Side-chain swaps in a nanobody against a nucleotidyl transferase domain

The target was a polymerase nucleotidyl transferase domain-containing protein from Pseudomonadota, possibly a single domain of it. The site combined a helical face bearing hydrophobic and basic side chains, adjoining strands and an acidic loop. All structures and binding outcomes were computed with a model rather than measured.

Target sequence: MVVHVQNRASNRVPGIDPATRESVRRFLERIGADFPVAKAILYGSRARGDHGQDSDADLAVVLDAPQGRLHPTMRAMAGIAYDVFRETGILLSPLPVWRDQWAHPERHANPSLLDNIRRDGLEI

Starting nanobody, numbered sequentially along the chain: EVQLVESGGGLVQPGGSLRLSCAASGFTFSSYYMAWYRQAPGKGRELVAGIATDGSTFYADSVKGRFTISRDNAKNTLYLQMNSLRPEDTAVYYCAAINFDISAGRFLRHWGQGTLVTVSS

Computed backbone of the complex, before any changes:
């Protein structure tokens, strides 16, 4: 008798509403064309499930690269976030985090933020 | 101090029209993405329409062809012309001002107090 193996084909992240998940999906698809995304982590009120209906979605974008220029990178990602916002009504606040910063949060300008993201964030 | 004051809401019959206004002060109006949101009873806020600094516009599917967003930078005023109103358009309508603050690394979003639109037969 063959034991039936239950197949699981879900990529859903528990605790994220469908609209936020779709917004993040569109955003990551578009930035992936220009940036070496290693992982993305939803944090803040939407990750905790206590967000207000008008809250931004805070998204850490870990890049598999040596540290680049912060302001040009944030500006490029914010432009893409505007485009997704016009489609979904959800405004994403992207935070680029480079490989060495993610591995060594004490080297970041705001180490406690990275510690909170590691502790409380939802990887996508 | 950023201030957004909506006006022009009211009670209207289905098929009617209203024009909402949002008077803005305390910031450089022409530098901000401006938007109208609405919140129906028991629901979350949803984006209705937006207008970028270059004048390009965006509309939710539910209002396309019926609503028109515009801005007058000389008067620091945002408008929403609402035509062919339906009962499902009943909501509190909010003006929003949105800007990306590069120094803070995040979007800043400011809200007005809202104006009620009721569409009832």
């Amino acid at each position: 008798m063959v034991v039936h193996v239950q197949n699981r084909a879900s990529n859903r992240v528990p605790g994220i509403d469908p609209a936020t998940r779709e917004s993040v999906r569109r955003f990551l698809e578009r930035i992936g064309a220009d940036f070496p995304v290693a992982k993305a982590i939803l944090y803040g009120s939407r990750a905790r499930g206590d967000h207000g209906q008008d809250s931004d979605a805070d998204l850490a974008v870990v890049l598999d690269a040596p540290q680049g220029r912060l302001h040009p990178t944030m500006r490029a990602m914010a432009g893409i976030a505007y485009d997704v916002f016009r489609e979904t009504g959800i405004l994403l606040s992207p935070l680029p985090v480079w490989r060495d910063q993610w591995a060594h949060p004490e080297r970041h300008a705001n180490p406690s933020l990275l510690d909170n993201i590691r502790r409380d964030g939802l990887e996508i | 101090e950023v201030q957004l004051v909506e006006s022009g809401g009211g009670l209207v019959q289905p098929g009617g029209s209203l024009r909402l206004s949002c008077a803005a002060s305390g910031f450089t109006f022409s530098s901000y993405y401006m938007a109208w949101y609405r919140q129906a009873p028991g629901k979350g806020r949803e984006l209705v329409a937006g207008i970028a600094t270059d004048g390009s516009t965006f509309y939710a599917d539910s209002v396309k062809g019926r609503f028109t967003i515009s801005r007058d930078n000389a008067k620091n005023t945002l408008y929403l012309q609402m035509n062919s109103l339906r009962p499902e358009d009943t909501a509190v309508y909010y003006c929003a001002a949105i800007n990306f603050d590069i120094s803070a690394g995040r979007f800043l979003r400011h809200w007005g107090q809202g104006t009620l639109v009721t569409v009832s037969s």

In the starting model, the binder's Tyr33, Leu47 and Ile98 gathered around target Phe85. In CDR3, Phe100, Ile102 and Phe107 lay along the target helix, while Arg109 reached the acidic loop. Each candidate was made from the best design so far, called the parent.

The first candidate carried p.Ala52Asp, at a CDR2 alanine with no steady target contact. It was predicted to bind better and became the parent. Asp52 hydrogen-bonded to target Tyr82 and formed a salt bridge with target Arg86. These polar links probably outweighed the packing that binder Phe107 lost against target Ala81 and Leu92.

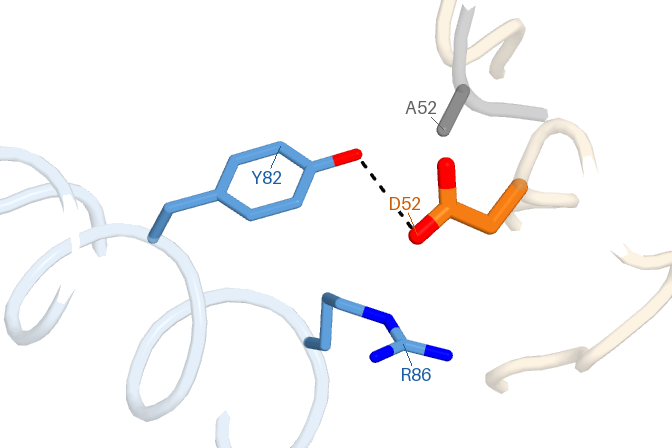
The p.Ala52Asp swap beside target Tyr82 and Arg86, with the old side chain gray, the new one orange and target residues blue. Here and below, any dashes link polar atoms that lie close in one sampled model; the discussion ignores those that don't recur across predictions.

Next, p.Asp52Ala/p.Asp101Ser replaced that partner of target Tyr82 and Arg86, along with a CDR3 aspartate lacking steady contacts. The calculation strongly disfavored the pair and gave no reliable pose. Loss of the Asp52 links was a plausible cause, although the two swaps were not separated here.

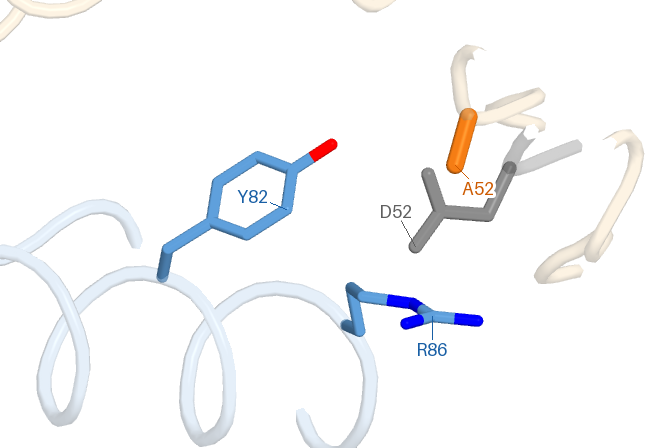
The p.Asp52Ala swap with target Tyr82 and Arg86.

In p.Tyr33Phe/p.Ile98Leu, both original residues rested on target Phe85, and the CDR1 tyrosine also touched target Tyr82. This candidate was predicted to bind far worse. It could not be placed confidently, so no contacts showed which of these chemically modest swaps mattered.

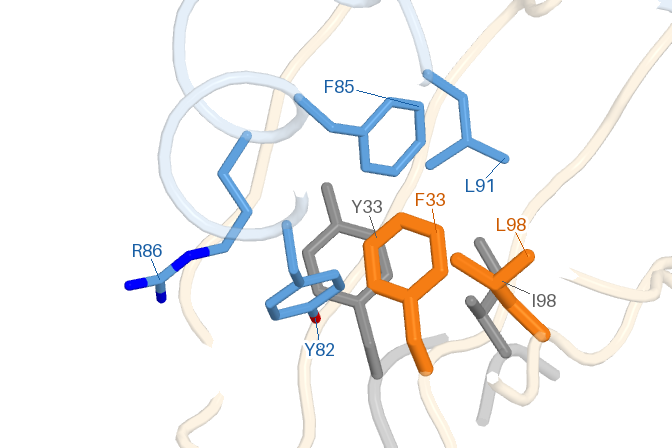
The p.Tyr33Phe/p.Ile98Leu swaps with target Tyr82, Phe85, Arg86 and Leu91.

The swap p.Phe100Glu put an acid in place of a CDR3 ring that lay against target Ala78. It was predicted to impair binding severely, and no dependable pose emerged. A carboxylate is costly to strip of water, and the nonpolar alanine presumably offered nothing in return.

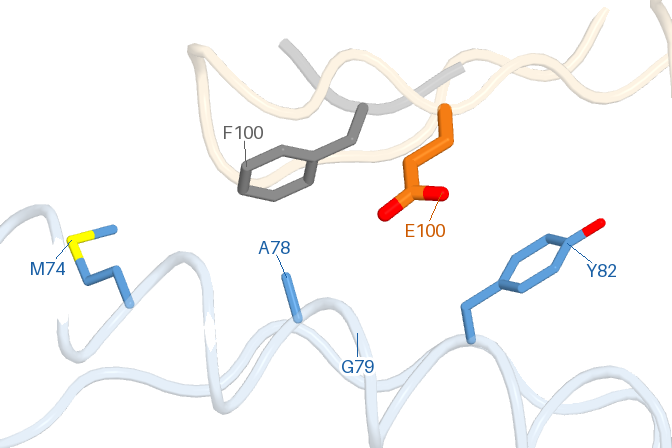
The p.Phe100Glu swap with target Met74, Ala78, Gly79 and Tyr82.

Further along CDR3, p.Ile102Leu changed a residue that leaned on target Arg75. Predicted binding was about the same, and the parent was kept. The leucine touched target His71 instead, apparently trading one contact for another of similar worth.

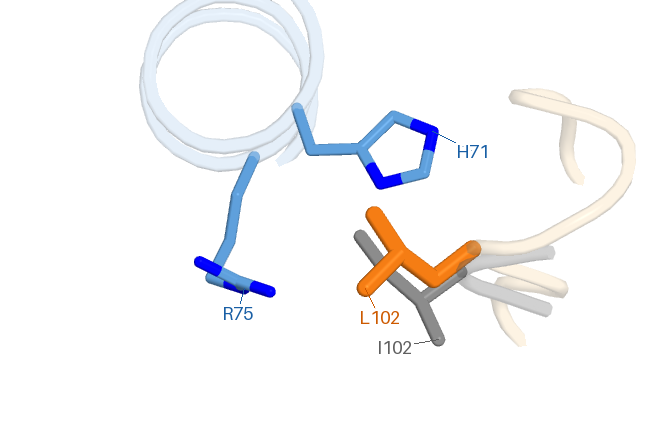
The p.Ile102Leu swap with target His71 and Arg75.

With p.Asp52Glu/p.Ile98Leu, the acid facing target Tyr82 and Arg86 was lengthened, and the side chain on target Phe85 was reshaped. The calculation strongly disfavored this candidate and left its placement uncertain. Leu98 had now appeared in two large predicted losses, hinting that isoleucine's shape mattered, but glutamate might also have overshot the aspartate's partners.

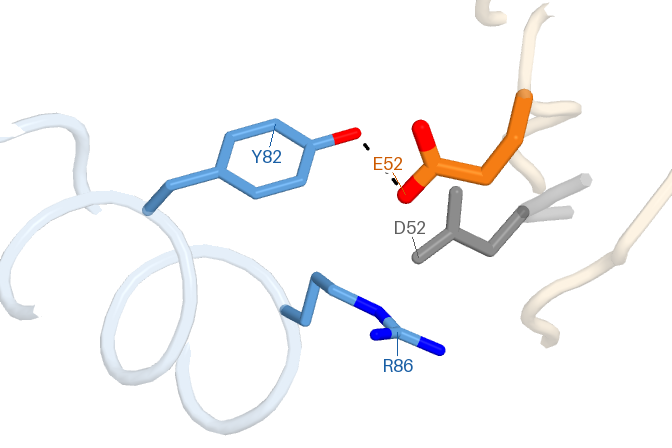
The p.Asp52Glu swap with target Tyr82 and Arg86.

Then came p.Phe107Pro/p.Arg109Glu in CDR3. The phenylalanine had covered target Ala78, Tyr82 and Leu91, while the arginine had hydrogen-bonded to the backbone of target Asp54 and paired with target Asp56. Binding was predicted to be far worse, with no trustworthy pose. Proline removed a broad ring and constrained the backbone, and glutamate brought negative charge toward an acidic loop. Either could have been responsible.

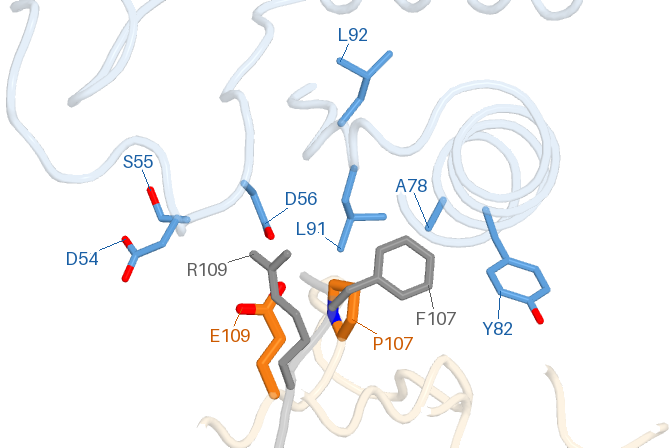
The p.Phe107Pro/p.Arg109Glu swaps with target Asp54, Asp56, Ala78, Tyr82 and Leu91.

The candidate p.Gly105Gln/p.Arg109Leu changed the same arginine, together with a CDR3 glycine that grazed target Met74. The calculation was essentially indifferent, so the parent stayed. Leu109 lost the polar links and only brushed target Ser55 and Leu91, but Gln105 settled against target Met74 and binder Trp111 against target Ser55. Either the new packing compensated or the salt bridge had contributed little.

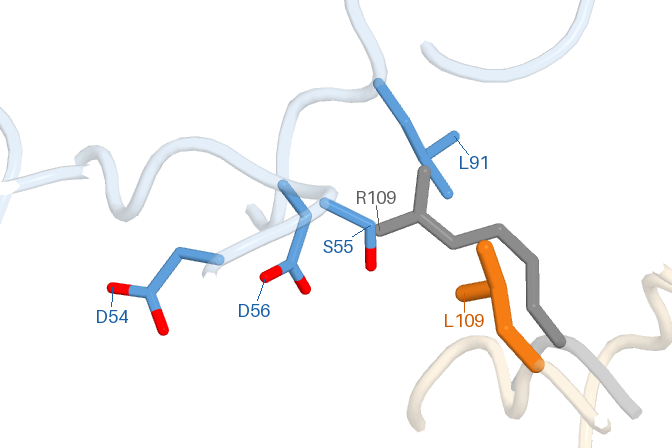
The p.Arg109Leu swap with target Asp54, Ser55, Asp56 and Leu91.

Two earlier swaps met in p.Asp101Ser/p.Ile102Leu, where the aspartate had no steady partner and the isoleucine touched target Arg75. Together they were predicted to improve binding, and both were carried forward. Leu102 now spanned target His71 and Arg75, while Ser101 made no lasting contact. Since leucine alone had been neutral, the serine made the difference in this setting, perhaps by altering how the loop sat.

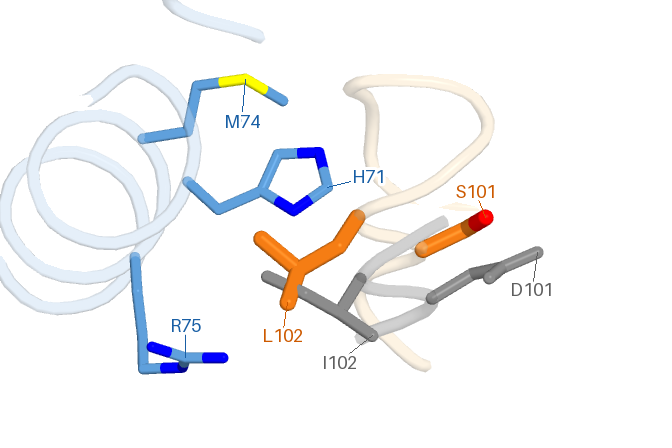
The p.Asp101Ser/p.Ile102Leu swaps with target His71, Met74 and Arg75.

On this parent, p.Tyr33Ala/p.Leu108Tyr removed the CDR1 ring lying on target Tyr82 and Phe85 and enlarged a CDR3 residue without steady contacts. The pair was favored by the calculation and became the parent. Ala33 still touched target Tyr82, and Tyr108 found no regular partner. Binder Phe58 shifted from target Glu87 and Thr88 onto Phe85 and Arg86, binder Phe107 regained target Leu92, and binder Ser56 lost a hydrogen bond to target Arg86. The smaller residue at 33 may have let its neighbors settle against the helix, though neither swap was tested alone.

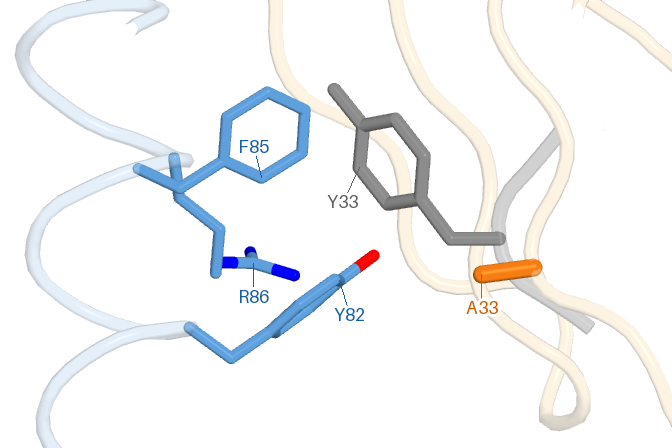
The p.Tyr33Ala swap with target Tyr82, Phe85 and Arg86.

The swap p.Phe100Val exchanged the ring on target Ala78 for a small, branched hydrophobe. The candidate was predicted to bind much worse. The pose shifted, with Val100 touching target Tyr82. Binder Arg106 gained a salt bridge to target Asp56, but binder Ala33, Leu102 and Phe107 lost target Tyr82, His71 and Leu92, respectively. Taken with the glutamate result, this suggested that position 100 needed size or flatness as well as nonpolar character.

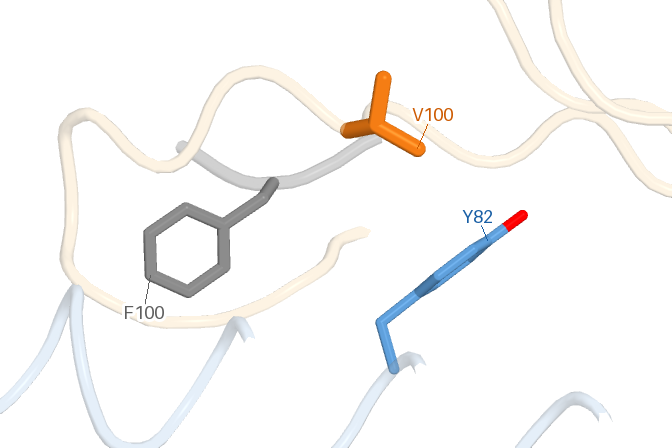
The p.Phe100Val swap with target Tyr82, the old binder laid onto the new pose.

In p.Phe58Glu/p.Leu102Ser, polar residues replaced the CDR2 ring on target Phe85 and Arg86 and the leucine on target His71, Met74 and Arg75. The calculation heavily disfavored the result and yielded no convincing pose. Losing nonpolar cover at both ends of the helical face was the likely reason, with each swap's share unknown.

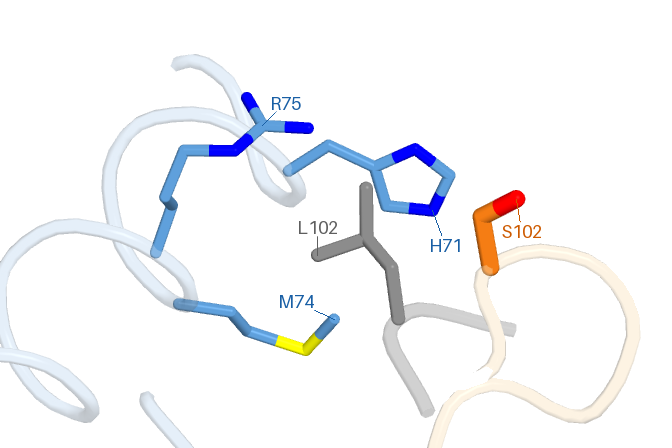
The p.Leu102Ser swap with target His71, Met74 and Arg75, the variant laid onto the parent's pose.

Neither CDR3 residue changed in p.Ala104Arg/p.Tyr108Leu had been in steady contact with the target. Predicted binding hardly moved, and the parent was retained. The new side chains also lacked steady partners, although framework Arg45 picked up target Gln53. That leucine could return at 108 pointed tentatively to Ala33 as the source of the earlier gain.

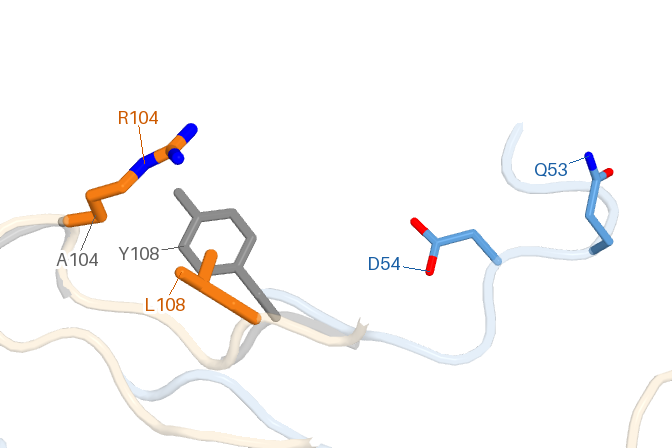
The p.Ala104Arg/p.Tyr108Leu swaps with target Gln53 and Asp54.

In CDR2, p.Ser56Gly trimmed a serine that by now only skimmed target Arg86. The calculation showed no real preference, and the swap was not kept. Glycine skimmed the same residue, and binder Phe58 added a contact with target Tyr82. The serine hydroxyl seemed dispensable in this parent.

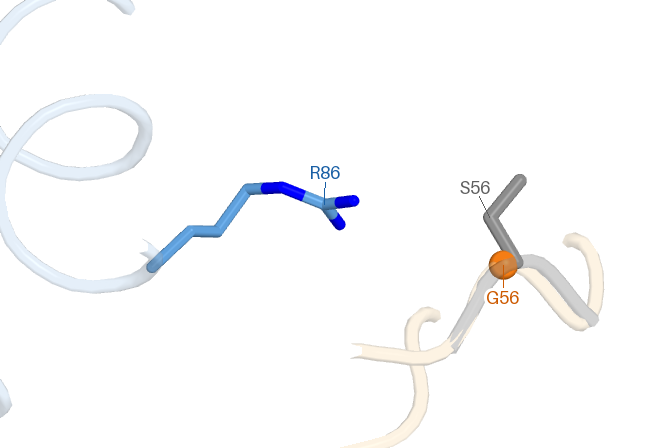
The p.Ser56Gly swap with target Arg86.

The candidate p.Arg106Gln/p.Arg109Tyr neutralized two CDR3 arginines. The first had formed salt bridges with target Asp54 and Asp58, and the second had paired with target Asp56 while resting on target Leu91. The swaps were predicted to impair binding greatly. Gln106 scarcely reached target Asp56 and Ser93, Tyr109 kept only the leucine contact, and binder Leu102 lost target His71. Because removing Arg109 had been tolerated in an earlier pair, the cost probably came from losing Arg106 or both charges at once.

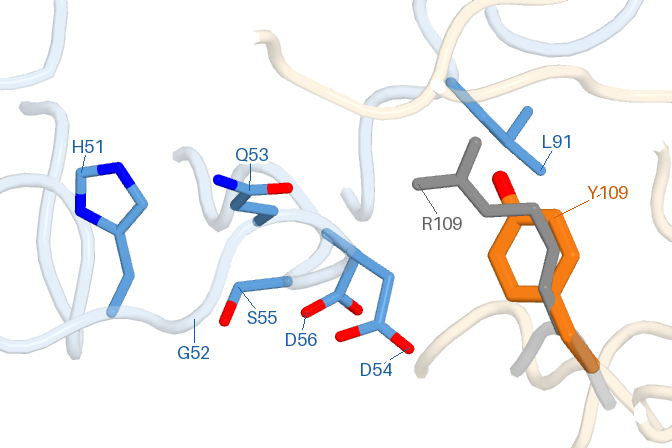
The p.Arg109Tyr swap with the target stretch from His51 to Asp56 and target Leu91.

The best design overall carried p.Tyr33Ala/p.Ala52Asp/p.Asp101Ser/p.Ile102Leu/p.Leu108Tyr. It had a confidently modelled interface and was predicted to bind far better than the start.

Final sequence: EVQLVESGGGLVQPGGSLRLSCAASGFTFSSYAMAWYRQAPGKGRELVAGIDTDGSTFYADSVKGRFTISRDNAKNTLYLQMNSLRPEDTAVYYCAAINFSLSAGRFYRHWGQGTLVTVSS

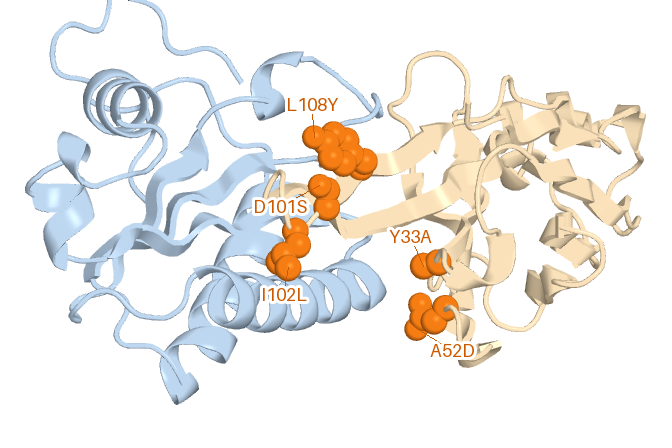
The whole final complex, with the target pale blue, the binder pale orange and the side chains that differ from the start as orange spheres.

The predictions favored a binder that covered the target helix with nonpolar side chains: Leu102 on target His71, Met74 and Arg75, Phe100 on target Ala78, Phe107 between the helix and the neighboring strand, and Leu47, Phe58 and Ile98 around target Phe85. Single swaps gave the clearest support to a large ring at binder position 100 and an aspartate at 52 facing target Tyr82 and Arg86. Paired swaps suggested a small residue at binder position 33, serine at 101 beside Leu102, and positive charge at 106, possibly helped by 109, opposite target Asp54, Asp56 and Asp58. Binder positions 56, 104 and 108 appeared tolerant. The calculation disfavored shrinking or charging Phe100, and also the pairs that made 58 and 102 polar, put leucine at 98, combined proline at 107 with an acid at 109, or neutralized both arginines.